# Side-chain swaps in a minibinder against a DUF2191 protein

The target is a bacterial DUF2191 domain-containing protein.

Target sequence: MQTATKKTAKHFRLDETMIKSAQKILGTKTETEAIETALAEVIYQEKMRKFIEQTAGKFKFEGIN

Starting binder sequence: SLTPEEVRNIRARIRAIIRIIRILESVVRNRVPMSPEMTELLLEIIEELLRITARIKARRFRRTARRIRRRLLRLRRNVIRQYM

Structure prediction before any mutation:
């Protein structure tokens, strides 16, 4: 499946210390990559939370969370 | 180059991703009943994990990231085949 990604230039005033910390935690080479990864993580976490919630009444398995 | 702390952080994130993949593989392997809405959500989760994994650029983790990518693509194929 092709992921259609359209990137646009955005300008923000962001906390430099937080960006550098995120880069360090995520192991990314650029600030843009760190920001994009953090956004992807937020989206992933919400979708996973919904998936676990929706499966809880149908099947029991080890390693939830 | 990466500091030891950075290596530990990346490795911990990789282990967490692999743990999630194992859970999702178990769902498919055990043929857990899923609605069309749950199936779509699972495919979206796989896509997000692919995006996250693609941004692991450090050379020392390249082979591991490629393995994770292949595993996710196989999982996606199995979800489509089994539930769609």
């Amino acid at each position: 499946m092709q992921t259609a990604t359209k990137k646009t230039a955005k300008h923000f005033r962001l906390d430099e210390t937080m960006i550098k910390s995120a880069q360090k935690i995520l192991g990314t080479k650029t600030e843009t990559e760190a920001i994009e990864t953090a956004l992807a993580e937020v989206i992933y976490q919400e979708k996973m939370r919904k998936f676990i919630e929706q499966t809880a009444g149908k099947f029991k398995f080890e390693g939830i969370n | 180059s990466l500091t030891p702390e950075e290596v530990r952080n990346i490795r911990a994130r990789i282990r967490a991703i692999i743990r999630i993949i194992r859970i999702l593989e178990s769902v498919v392997r055990n043929r857990v009943p899923m609605s069309p809405e749950m199936t779509e959500l699972l495919l979206e989760i796989i896509e997000e994990l692919l995006r996250i994994t693609a941004r692991i650029k450090a050379r020392r983790f390249r082979r591991t990231a490629r393995r994770i990518r292949r595993r996710l693509l196989r999982l996606r194929r199995n979800v489509i085949r089994q539930y769609m």

All structures here are predicted, and the binding outcomes are computed from them rather than measured.

## E44N

Q: Binder E44, in helix 2, forms a salt bridge with target K47. Does E44N damage predicted binding?

A: It does; predicted binding suffers. The design has no reliable pose from which to read new contacts. Asparagine is a poor helix former, which may matter more than the missing charge.

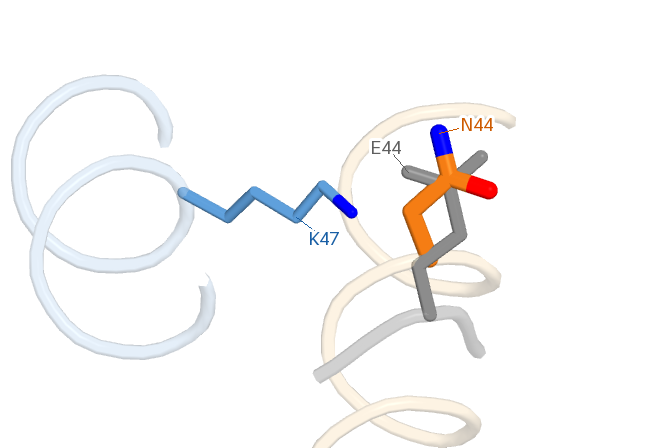
E44N beside target K47, with the old side chain gray, the new one orange and target residues blue. The close-ups each come from a single predicted structure, whose polar contacts are dashed; the text follows the consensus of the predictions, so the two can differ.

## L49F

Q: Binder L49, in helix 2, rests against target Y44. Is the L49F design predicted to bind more strongly than the parent sequence?

A: No, more weakly. Its placement on the target becomes uncertain. An aromatic ring may be too bulky for the space beside the tyrosine.

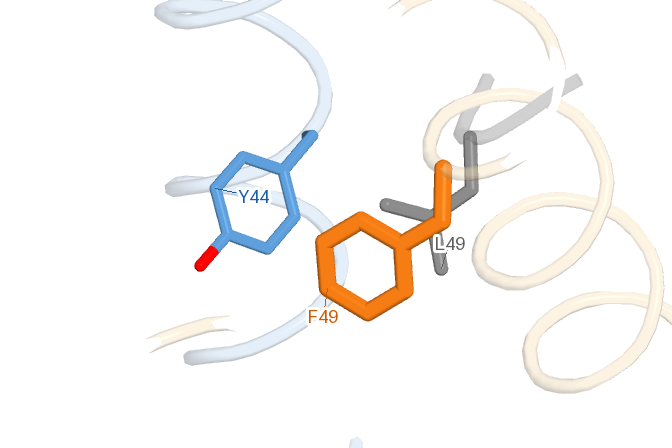
L49F beside target Y44.

## I52K

Q: Binder I52, in helix 2, touches target A40, E41 and Y44. If I52K were the only change, would predicted binding remain the same?

A: No, it would increase, and this design becomes the parent sequence. K52 forms a salt bridge with target E41 and still touches Y44. The binder shifts, losing helix 1 contacts with target K24 and G27. Lysine probably suits this spot because its charge complements the glutamate while its carbon chain lies against the tyrosine.

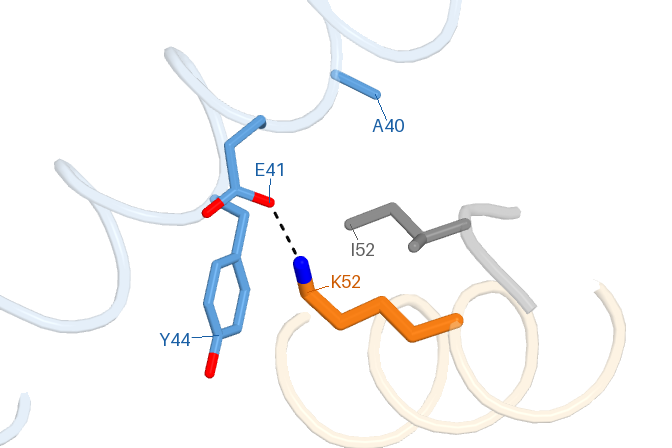
I52K with target A40, E41 and Y44.

## L41F/L42E

Q: In binder helix 2, L41 contacts target K47, K50 and F51, and L42 also meets target F51. Is L41F/L42E expected to damage binding?

A: It is; predicted binding suffers. Both new residues reach target F51, but F41 loses target K47, and binder R55 leaves target T37. A glutamate against a nonpolar ring may be costly, though either swap could be responsible.

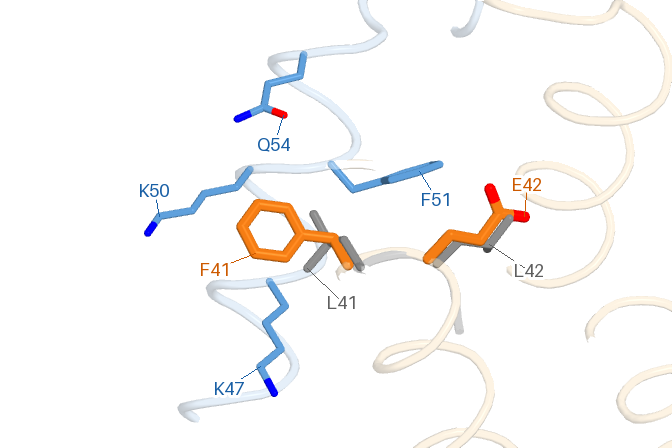
L41F/L42E with target K47, K50, F51 and Q54.

## I20P/I45T

Q: Binder I20, in helix 1, touches target M48, while I45, in helix 2, meets target K47, M48 and F51. Is I20P/I45T a stronger predicted binder than the parent sequence?

A: No, weaker. P20 stays against target M48, but T45 only grazes target Y44 and M48. Proline may distort helix 1, and threonine offers less nonpolar surface; this design cannot separate the two effects.

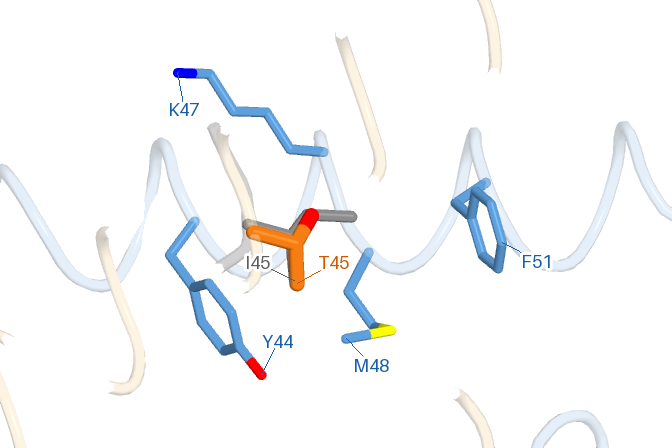
I45T with target Y44, K47, M48 and F51.

## M38L

Q: Binder M38, in helix 2, lies against target Q54. With M38L as the only difference, would modelled binding remain the same?

A: Yes, about the same, so the parent sequence stays. L38 keeps target Q54 and adds F51, a contact that apparently brings little benefit.

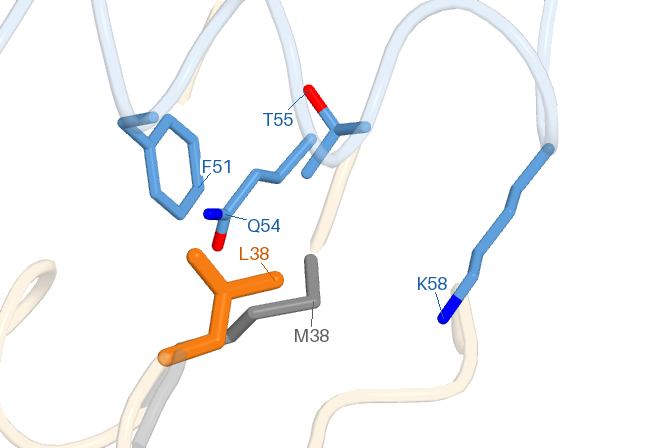
M38L with target F51, Q54, T55 and K58.

## I45N

Q: Binder I45 sits among target K47, M48 and F51. Does I45N harm predicted binding?

A: It does, severely. No dependable pose emerges. The likely reason is that a polar amide is costly to bury against methionine and phenylalanine, which offer it no good hydrogen-bond partners.

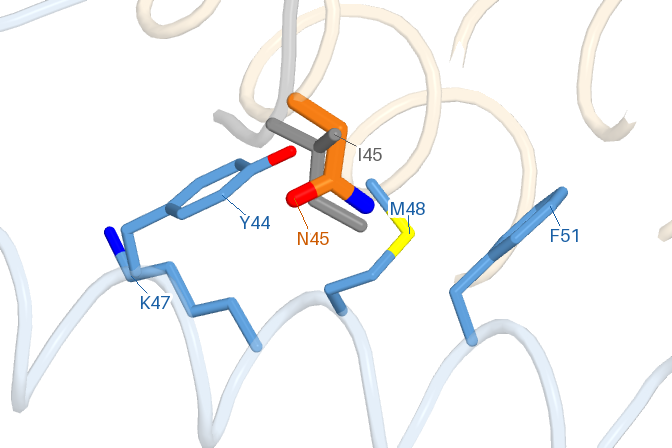
I45N with target Y44, K47, M48 and F51.

## I20K/I23V

Q: In binder helix 1, I20 contacts target M48 and I23 brushes target I52. Is I20K/I23V expected to bind more strongly than the parent sequence?

A: No, more weakly. Both positions keep their partners, and binder E5 even gains a salt bridge with target K24. The contacts do not explain the decline, and neither swap is tested alone.

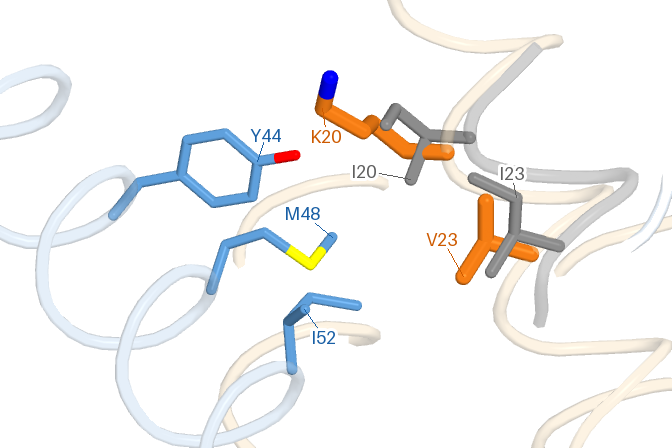
I20K/I23V with target Y44, M48 and I52.

## P33W

Q: Binder P33, in a loop, lightly touches target K58. If only P33W were introduced, would predicted binding hold steady?

A: No, it would decrease. Despite its size, W33 makes the same glancing contact. Proline's rigidity may help shape the loop between helices 1 and 2.

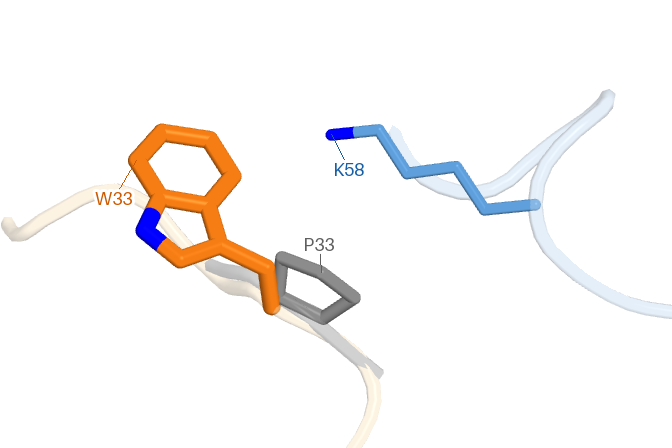
P33W beside target K58.

## I20L

Q: Binder I20 leans on target M48. Does the conservative swap I20L damage modelled binding?

A: It does, and by a lot. L20 meets target I52 instead, the binder shifts, and binder V32 and R55 lose target F59 and T37, respectively. Leucine and isoleucine differ only in branching, so this position appears sensitive to shape.

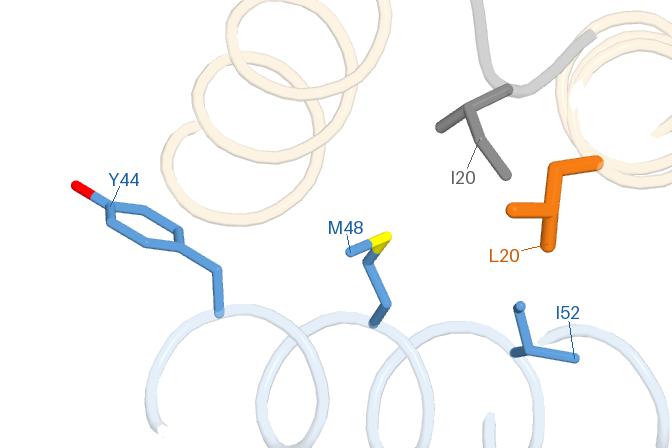
I20L with target Y44, M48 and I52.

## I20D/I45L

Q: Binder I20 and I45 both touch target M48, and I45 also contacts target K47 and F51. Is I20D/I45L a stronger predicted binder than the parent sequence?

A: Yes, far stronger, and it becomes the parent sequence, retaining K52. D20 hydrogen-bonds to target Y44 and still touches M48, while L45 adds target Y44 to the earlier contacts. Binder E5 forms a salt bridge with target K24, and binder R13 hydrogen-bonds to the backbone of target L26. The bond to the tyrosine may help position helix 1, but this design alone cannot assign credit.

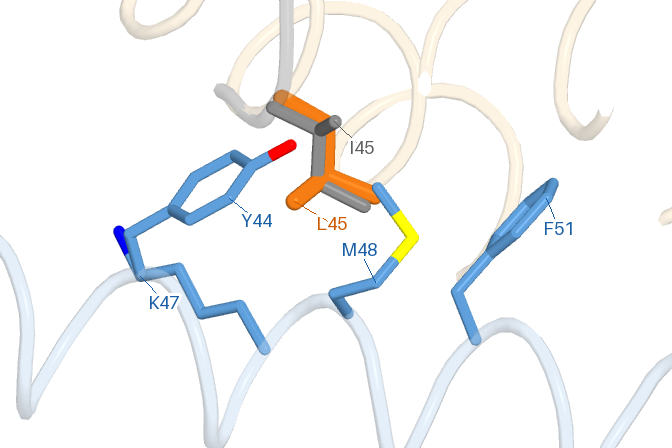
I45L with target Y44, K47, M48 and F51.

## L45I

Q: Binder L45 now contacts target Y44, K47, M48 and F51. With L45I as the sole change, would predicted binding remain the same?

A: Yes, roughly, and the parent sequence keeps L45. I45 reaches the same residues. Since either side chain serves, the preceding gain appears to come mainly from D20.

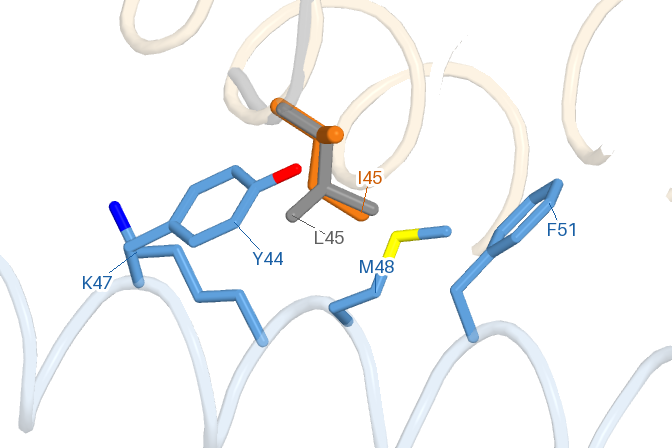
L45I with target Y44, K47, M48 and F51.

## D20I/L41W

Q: Binder D20 hydrogen-bonds to target Y44 and touches M48, while binder L41 meets target K47 and F51. Does D20I/L41W damage predicted binding?

A: It does; the predicted loss is large. I20 keeps only target M48, W41 contacts target K50, F51 and Q54, and helix 1 loses its bonds to target K24 and L26. Removing D20 plausibly explains much of this, although the bulky tryptophan may contribute.

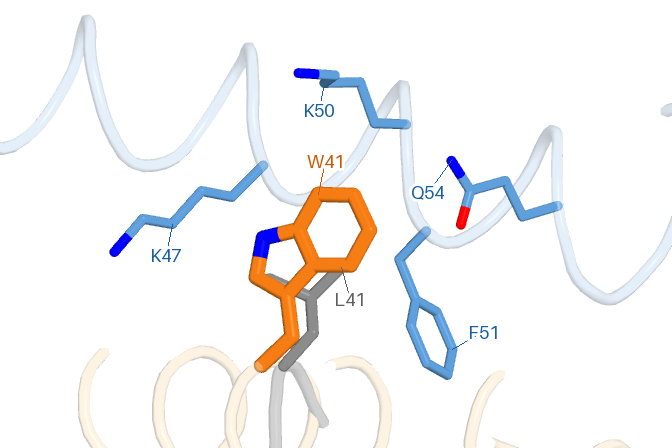
L41W with target K47, K50, F51 and Q54.

## K52R

Q: Binder K52 pairs with target E41 and lies along Y44. Is K52R predicted to bind more strongly than the parent sequence?

A: No, more weakly. R52 keeps both interactions, so the contacts offer no explanation. Arginine's broader tip may fit less comfortably.

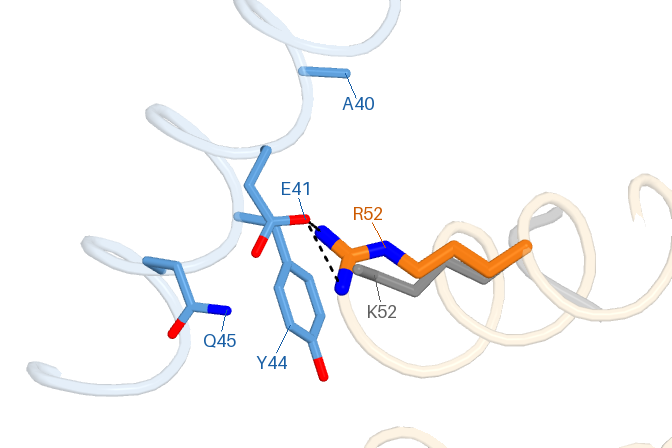
K52R with target A40, E41, Y44 and Q45.

## M38A

Q: Binder M38 contacts target Q54. If M38A were the only difference, would computed binding stay level?

A: Yes, about level, and the swap is not kept. A38 only skims target F51 and Q54, while binder M34 gains target T55 and binder I23 loses target I52. A long side chain seems unnecessary here.

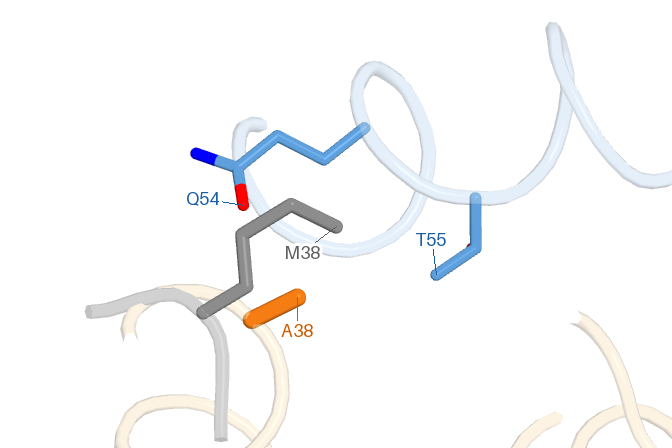
M38A with target Q54 and T55.

## L42M

Q: Binder L42 rests on target F51. Is L42M expected to impair binding?

A: It isn't; predicted binding is stable, and the parent sequence stays. M42 touches the same ring, probably supplying a similar nonpolar surface.

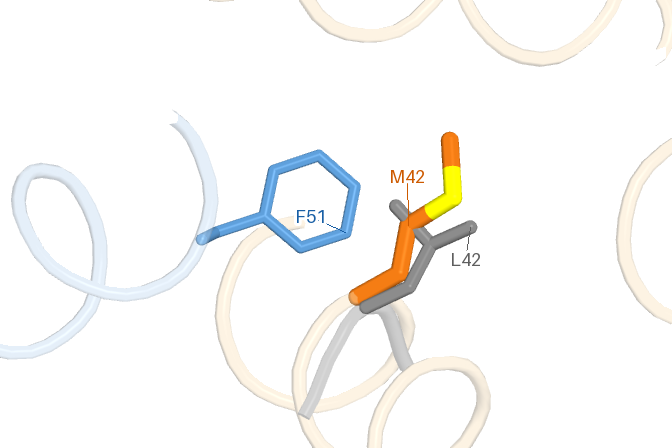
L42M beside target F51.

## K52S

Q: Binder K52 reaches target E41 and Y44. Is the K52S design a stronger predicted binder than the parent sequence?

A: No, weaker. S52 makes no consistent contact, although binder R55 regains target T37. Serine is uncharged and probably too short to reach either of lysine's partners.

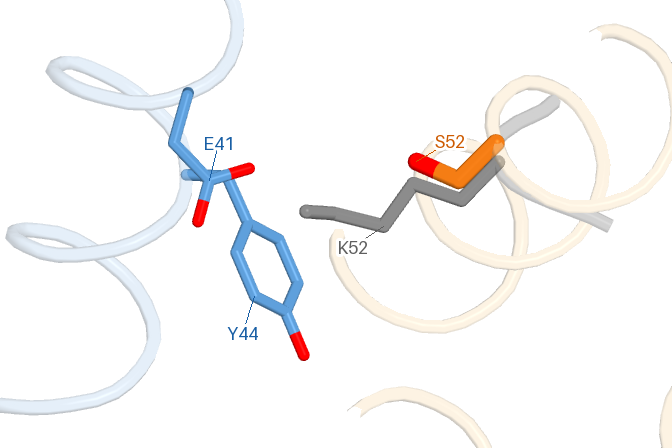
K52S with target E41 and Y44.

## E44R

Q: Binder E44 forms a salt bridge with target K47. With the charge reversal E44R alone, would predicted binding remain the same?

A: Yes, about the same, so E44 stays. R44 hardly contacts target K47, while binder R55 gains a hydrogen bond to the backbone of target L26. The salt bridge appears dispensable. Arginine and glutamate both favor helices, which may be why they fare better than asparagine.

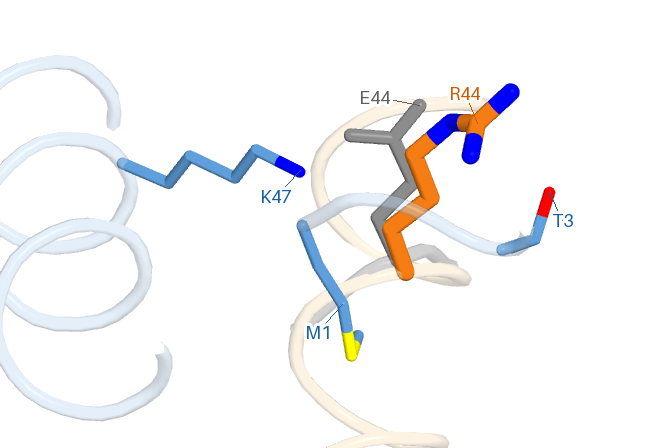
E44R with target M1, T3 and K47.

## The best design and what the target wants

The best design carries I20D/I45L/I52K. It has a confidently modelled interface and is predicted to bind far better than the starting binder.

Final sequence: SLTPEEVRNIRARIRAIIRDIRILESVVRNRVPMSPEMTELLLELIEELLRKTARIKARRFRRTARRIRRRLLRLRRNVIRQYM

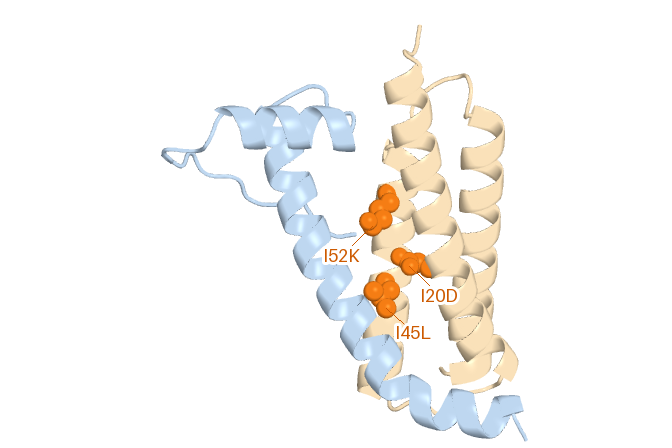
The final complex, with the target pale blue, the binder pale orange and the side chains changed by I20D/I45L/I52K as orange spheres.

The predictions favor a binder that covers target Y44, M48 and F51 with nonpolar side chains and adds well-placed polar partners. On the binder, that means aspartate at position 20 to hydrogen-bond with target Y44, leucine or isoleucine at 45 to fill the nonpolar center, and lysine at 52 to pair with target E41. They also favor keeping binder L49 and the loop residue P33. Other binder positions allow some freedom: 38 accepts leucine or alanine, 42 methionine, and 44 arginine.

The predictions disfavor asparagine at binder positions 44 and 45, leucine at 20, phenylalanine at 49, tryptophan at 33, and arginine or serine at 52. Aromatics at 41, glutamate at 42, threonine at 45, valine at 23, and proline or lysine at 20 also appear in designs with weaker predicted binding, but only in paired swaps, so their individual costs remain uncertain.